The target is AF_0758, an uncharacterized protein from Archaeoglobus fulgidus. Its binding site spans a helix, several strands and adjoining loops, which a 92-residue minibinder meets with two helices and a strand.

Target sequence: NTMTEDMKRSVMSQSLEQSFKKIQYIIHSVSFGEVPSQAVEIELQGGTLTLDKSDPEFIVAFVNYTETNPSNLPCGRVPNSVPLCINLSTGRLYTACTHTGYNFSACTLNHTIGKIVYRYKDWFLTLEAGSVFSKYSNQDYSKLLYEPRILYNATLSTPGKRFLVMTIPLLDGELSIGGSGRFRFVLNEGNSNVSLISVSNLGQDFNDAYVILRGTENKDAWCRFFERSGDVFNTTLDDTKTSYRRCSNSENAMASIKLSNVHEIIVIFRQVLFST

Starting binder, the first baseline: SDRYEIRVRTNDPWLARLIALEIQWLAYDMGYEVTIVFEGDEVRIRFRGDPDELEEFLDAIRYIAQDFARRLAWYMGKPTPEITVTVHTEDS

Here is the predicted structure of the unmutated complex.
């Protein structure tokens, strides 16, 4: 019965999507110590749920377009950053800027932030960087279901000052479960090591800041999210002229946004541990 | 329905931004549409609803403004912040 099977798949996807929404909420609650630990029960309905600690990579780069030697940048003003050369087309980091074009000196911060992935046949649900995506393997696009915790305040009553505030969970621990039936895992607050980046007064030392997500299967959905947030970021058309406003094609598993005229960036990385 | 402006003042502008992010998500989770504006170190949350909805939202905001801010200040190695939450029925 094709109609009944379609209804069962619709109910399954709704149930798993709601479970991922709950996981998103619990990650935040555990990240900031509202509860130190919380169990999650989930029906996997024949699929698998795994933690992948190898991807994606989250990069914040404060770029100087004219400085040719990254070591000359005042990266002490960007806590925990490293002076590197960044290729803005690929997001790759190098110790020297020996190439022209898209290679620029930057104070960079990067983390491999991990993701959890549910798979059932050709359907995937992914939680990465605090966001939830749905994708089918036979399609080139994914759907953003639940947005990340990112605030950009373009509506300041004091013109000329803009802020970017982000909370990015670092997913660690162990999770590899699968099959039919009900499964349980636990989310725990991580170590007290919190990576906080707060950078003010960017304009004299850096031209722009970039937020880059590398190694994502959901680059198109991230790009659409960044483009929607571009309405919040866009105060003049000149801020949106660069090629990096749109995600490039299939050769770069990368999504990025250029942040011009940003007075302050606050990014908090908090570790959350999965266990079974 | 009435228009309200909830004002959260703190002596730490960084914390104000993070509190604003939490309040944005709280409003989304509760199904409320809000506008958030920064006036220096003060977060102003503009909200339309009835008095029962305001009471519910305001109670949640007071919890966040005190408890979350204290925990975040602790993680950041900062002293416990001074936070004031007030509500206004019109711009005064």
């Amino acid at each position: 019965n094709t109609m009944t099977e379609d209804m069962k798949r619709s109910v399954m996807s709704q149930s798993l999507e709601q479970s991922f929404k709950k996981i998103q909420y619990i990650i935040h609650s555990v990240s900031f110590g509202e509860v130190p630990s919380q169990a999650v029960e989930i029906e996997l309905q024949g699929g698998t749920l795994t933690l992948d600690k190898s991807d994606p990579e989250f990069i914040v780069a404060f770029v100087n377009y004219t400085e040719t030697n990254p070591s000359n940048l005042p990266c002490g003003r960007v806590p925990n950053s490293v002076p590197l050369c960044i290729n803005l087309s690929t997001g790759r980091l190098y110790t020297a800027c020996t190439h022209t074009g898209y290679n620029f000196s930057a104070c960079t911060l990067n983390h491999t932030i991990g993701k959890i992935v549910y798979r059932y046949k050709d359907w995937f649900l992914t939680l990465e960087a605090g966001s939830v995506f749905s994708k089918y393997s036979n399609q080139d696009y994914s759907k953003l279901l639940y947005e990340p915790r990112i605030l950009y305040n373009a509506t300041l009553s004091t013109p000329g000052k803009r802020f970017l505030v982000m909370t990015i969970p670092l997913l660690d621990g162990e999770l590899s479960i699968g099959g039919s039936g009900r499964f349980r895992f636990v989310l725990n607050e991580g170590n007290s090591n919190v990576s906080l980046i707060s950078v003010s007064n960017l304009g004299q030392d850096f031209n722009d800041a970039y937020v880059i997500l590398r190694g994502t299967e959901n680059k198109d959905a991230w790009c659409r999210f960044f483009e929607r947030s571009g309405d919040v970021f866009n105060t003049t058309l000149d801020d949106t002229k660069t090629s990096y406003r749109r995600c490039s094609n299939s050769e770069n598993a990368m999504a990025s946004i250029k942040l011009s005229n940003v007075h302050e960036i606050i990014v908090i990385f908090r570790q959350v541990l999965f266990s079974t | 329905s009435d228009r309200y402006e909830i004002r959260v003042r703190t002596n730490d502008p960084w914390l104000a931004r993070l509190i604003a992010l939490e309040i944005q998500w709280l409003a989304y989770d509760m199904g409320y549409e809000v506008t958030i504006v920064f006036e220096g170190d003060e977060v102003r949350i503009r909200f339309r609803g009835d008095p029962d909805e305001l009471e519910e939202f305001l109670d949640a905001i007071r919890y966040i403004a005190q408890d979350f801010a204290r925990r975040l200040a602790w993680y950041m190695g900062k002293p416990t912040p001074e936070i004031t939450v007030t509500v206004h029925t019109e711009d005064s």

Nothing here is measured: all structures and effects on binding are computed predictions.

## Design 1: W25Y

What happens when W25Y puts a smaller aromatic ring on the binder's first helix?

Result: Predicted affinity is much higher. Trp25 rests against target Arg149; tyrosine keeps that contact and adds hydrogen bonds to target Lys21 and Gln24. Its hydroxyl probably suits this polar patch. This design becomes the baseline.

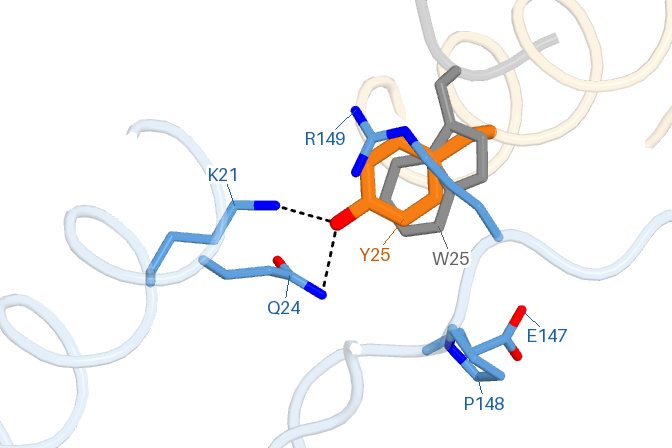
W25Y, with the old side chain gray, the new one orange, and target Lys21, Gln24 and Arg149 blue. Dashes in these pictures mark polar contacts in a single prediction; the description keeps to bonds found in a majority of the models.

## Design 2: F38M

How does the binder's second strand respond to F38M?

Result: The swap is predicted to be strongly deleterious. Phe38 touches target Leu151, Ala154, Leu156 and Phe163, while its backbone pairs with target Thr155 and Ser157. With methionine, the binder cannot be placed reliably, perhaps because a flexible side chain braces this pairing poorly.

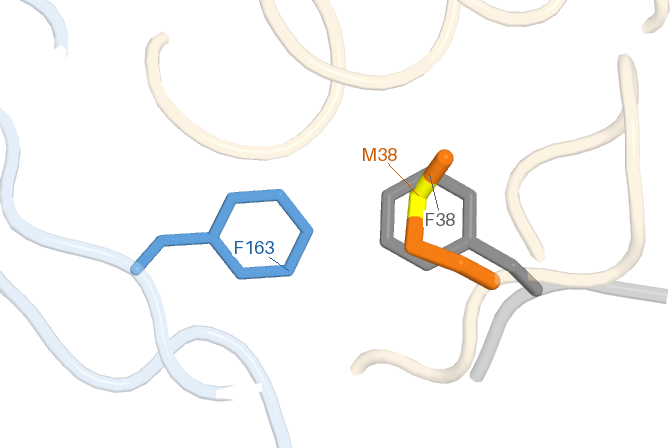
F38M near target Phe163, with the old binder overlaid on the new pose.

## Design 3: L18M

Does L18M, on the first helix, change anything?

Result: It is expected to reduce affinity sharply. Leu18 lies against target Ile268, whereas the methionine variant has no dependable binding mode. Branched leucine may fit this hydrophobic surface more snugly.

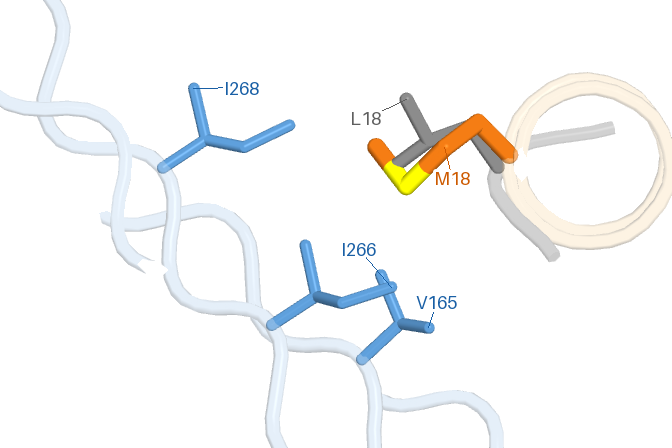
L18M beside target Val165, Ile266 and Ile268.

## Design 4: L72F

What does L72F do on the binder's second helix?

Result: Predicted affinity is far lower. Leu72 contacts target Phe32, and no convincing complex emerges after the swap. A rigid ring may be too bulky here.

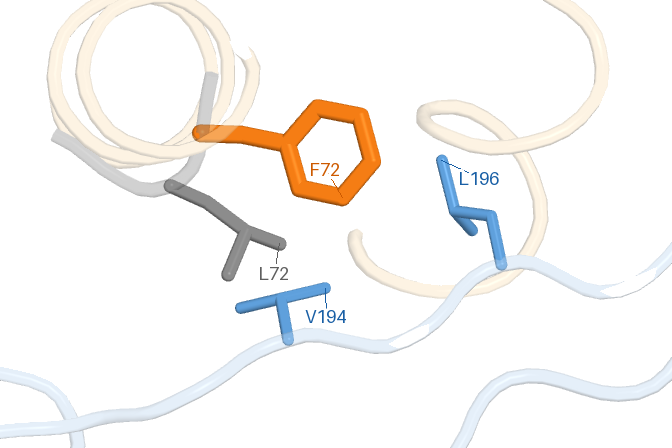
L72F near target Val194 and Leu196, with the old binder overlaid on the new pose.

## Design 5: D29S

What follows when D29S removes a charge from the first helix?

Result: A large drop in affinity is predicted. Asp29 forms a salt bridge with target Lys21, which neutral serine cannot replace. That loss may explain why the binder's placement becomes uncertain.

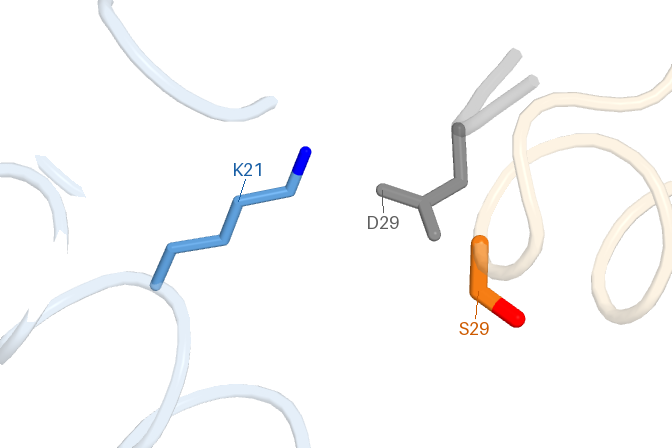
D29S beside target Lys21.

## Design 6: R17V

How does R17V, a small hydrophobic replacement on the first helix, fare?

Result: Predicted affinity is lower. Arg17 lies across target Phe163, Val165 and Ile266 and forms a salt bridge with Glu264. Valine touches target Thr158 and Phe163 in a shifted pose, where binder Leu21 leaves target Arg149 and Ile150. Arginine's reach and charge probably both matter.

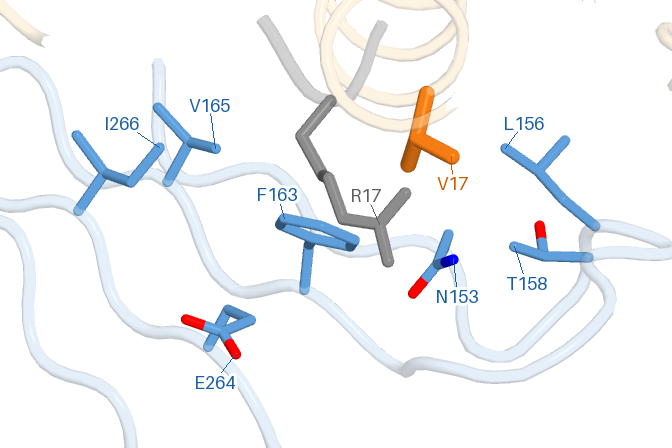
R17V among target Thr158, Phe163, Val165, Glu264 and Ile266.

## Design 7: F38I and M76L

What comes of pairing F38I on the strand with M76L on the second helix?

Result: The pair is predicted to be beneficial. Ile38 retains the backbone pairing and the contacts with target Leu156 and Phe163. Met76 grazes target Leu196, while Leu76 has no lasting partner. Binder Gln24 gains hydrogen bonds to the target backbone at Tyr152 and Asn153.

Isoleucine favors strands, so it may suit position 38 better than methionine does, but neither swap can be credited alone. Both enter the baseline.

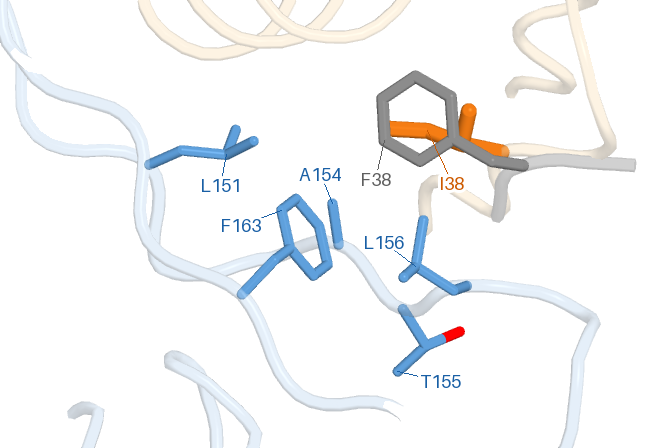
F38I among target Leu151, Ala154, Thr155, Leu156 and Phe163.

## Design 8: V37E and L76M

What if V37E adds a charge to the strand while L76M restores methionine?

Result: Together they are expected to reduce affinity greatly. Val37 touches target Ser157, whereas Glu37 touches Thr155. Met76 regains target Leu196, but binder Glu22 now sits near the like-charged target Glu34. Repulsion or the loss of a strand-favoring valine could contribute, though the swaps' effects cannot be separated.

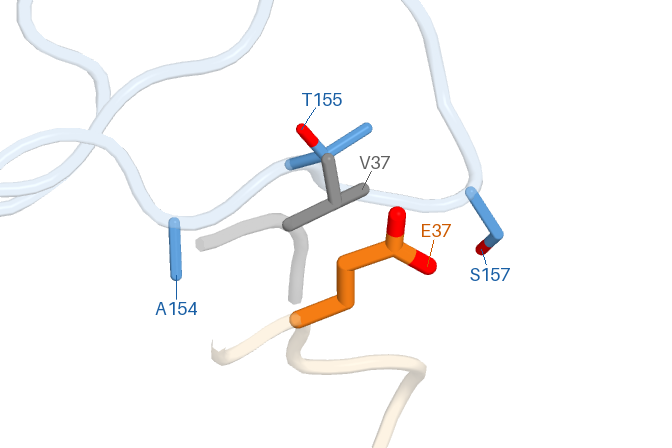
V37E beside target Ala154, Thr155 and Ser157.

## Design 9: L76N

Does making the second helix more polar with L76N matter?

Result: Predicted affinity falls steeply, and the bound arrangement becomes uncertain. Leu76 has no persistent target partner, so its contacts do not explain this.

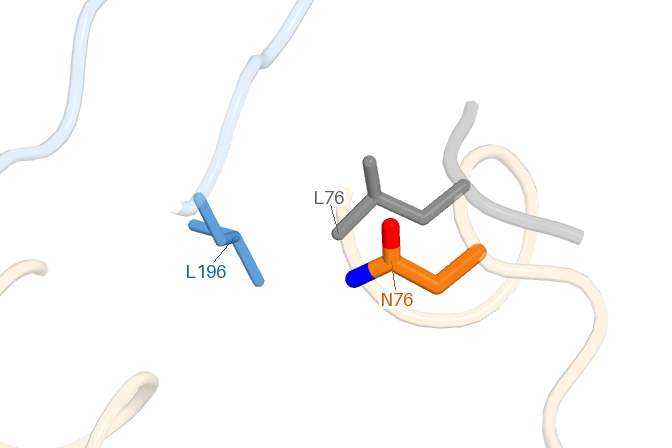
L76N near target Leu196, with the old binder overlaid on the new pose.

## Design 10: F68W and L76M

How do F68W and L76M act together on the second helix?

Result: The combination is predicted to be highly deleterious. Phe68 meets target Phe32; Trp68 also reaches target Ile268 and Arg270, and Met76 touches target Val194. However, the binder shifts, its Arg17, Leu18 and Leu21 lose contacts, and its Arg17 approaches the positive target Lys161. The larger ring may displace the binder, though it is not tested alone.

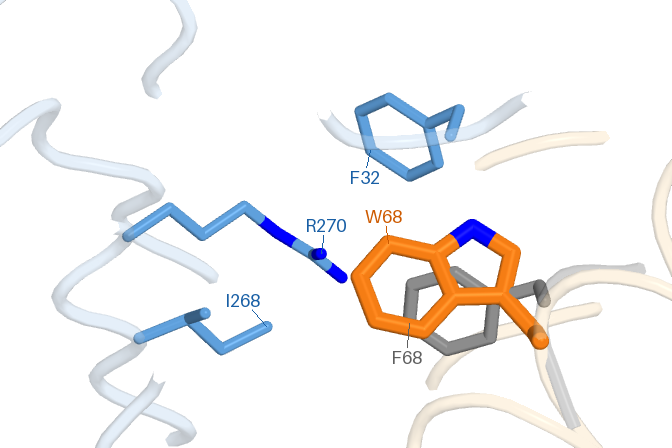
F68W near target Phe32, Ile268 and Arg270, with the old binder overlaid on the new pose.

## Design 11: R70Q

What is the effect of removing a second-helix charge with R70Q?

Result: The swap is predicted to be roughly neutral. Arg70's salt bridge to target Glu34 gives way to a glancing contact, while binder Trp14 gains a hydrogen bond to target Ser198. The bridge may be worth little, or its loss offset. The baseline keeps arginine.

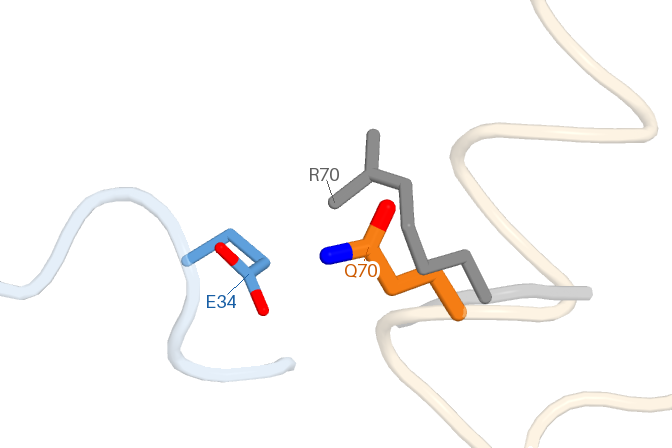
R70Q beside target Glu34.

## Design 12: D67A

And what of D67A, on the same helix?

Result: It is expected to enhance affinity. Asp67 has no stable target contact, but Ala67 forms a backbone-to-backbone hydrogen bond with target Glu34, and binder Phe68 gains target Ser29 and Gly33. Removing a negative charge near the glutamate plausibly lets the helix settle closer. The swap joins the baseline.

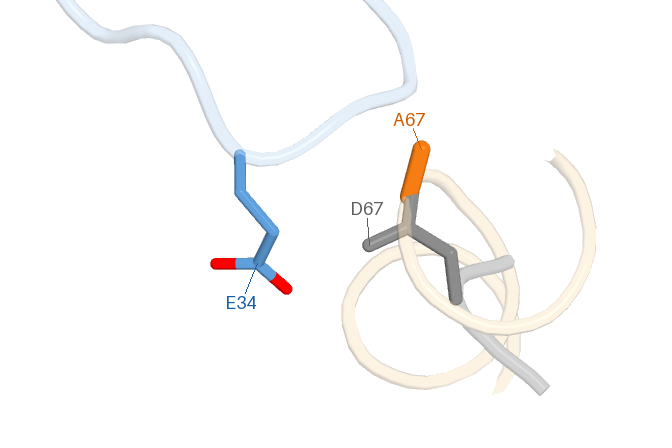
D67A beside target Glu34.

## Design 13: W14F

How does shrinking a first-helix ring with W14F play out?

Result: Predicted affinity is lower. Trp14 lies against target Glu264 and Ile266; phenylalanine keeps Ile266 but trades Glu264 for Leu196. Binder Arg17, Leu18 and Glu22 also lose contacts, so despite gains elsewhere, the broader ring may seat the helix better.

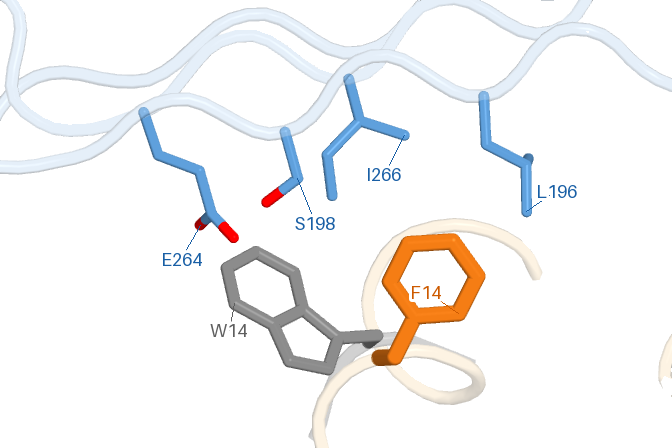
W14F among target Leu196, Ser198, Glu264 and Ile266.

## Design 14: W14N and R71Y

What happens when W14N and R71Y alter both helices?

Result: Predicted affinity is much lower, with no trustworthy model of the complex. In the baseline, Trp14 covers target Glu264 and Ile266, while Arg71 touches target Phe32 and Gly33 and forms a salt bridge with Glu189. Losing the ring, the charge or both could be responsible.

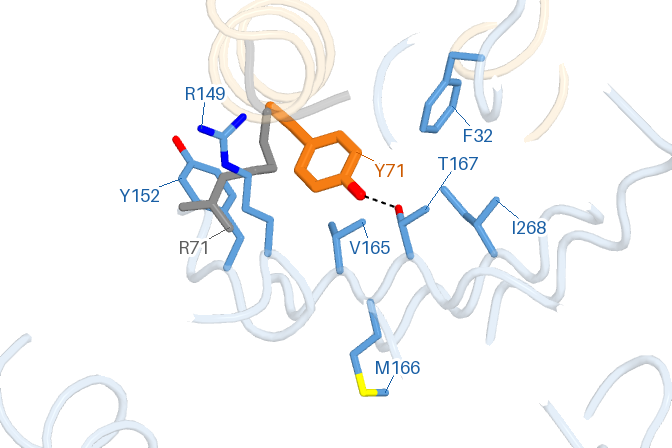
R71Y with target Phe32, Arg149, Tyr152 and Ile268, the old binder overlaid on the new pose.

## What the target favors

Design 12 is the best overall, carrying W25Y, F38I, D67A and M76L. Its interface is confidently modelled, and its predicted affinity is far higher than the starting binder's.

Final sequence: SDRYEIRVRTNDPWLARLIALEIQYLAYDMGYEVTIVIEGDEVRIRFRGDPDELEEFLDAIRYIAQAFARRLAWYLGKPTPEITVTVHTEDS

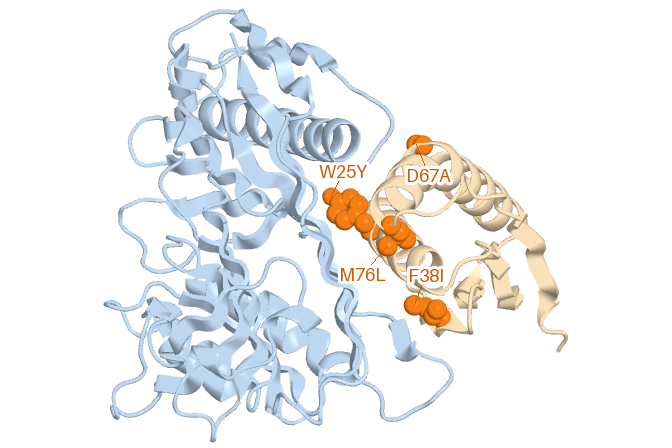
The final complex, with the target pale blue, the binder pale orange and side chains that differ from the start as orange spheres.

On the binder's first helix, the predictions favor a broad ring at 14, arginine at 17 and leucine at 18 against the target's strands. They also favor a hydrogen-bonding tyrosine at 25 and an acidic residue at 29, facing the target's helix. The binder's strand pairs with target Thr155 and Ser157, and does best in designs with branched, hydrophobic Val37 and Ile38.

On the second helix, the preferred arrangement has Phe68, Arg71 and Leu72 around target Phe32, a small uncharged residue at 67 and leucine at 76, while position 70 tolerates glutamine.

The predictions argue against methionine at 18 or 38, phenylalanine at 14 or 72, valine at 17, serine at 29 and asparagine at 76. V37E, F68W, L76M, W14N and R71Y are suspect only as parts of pairs.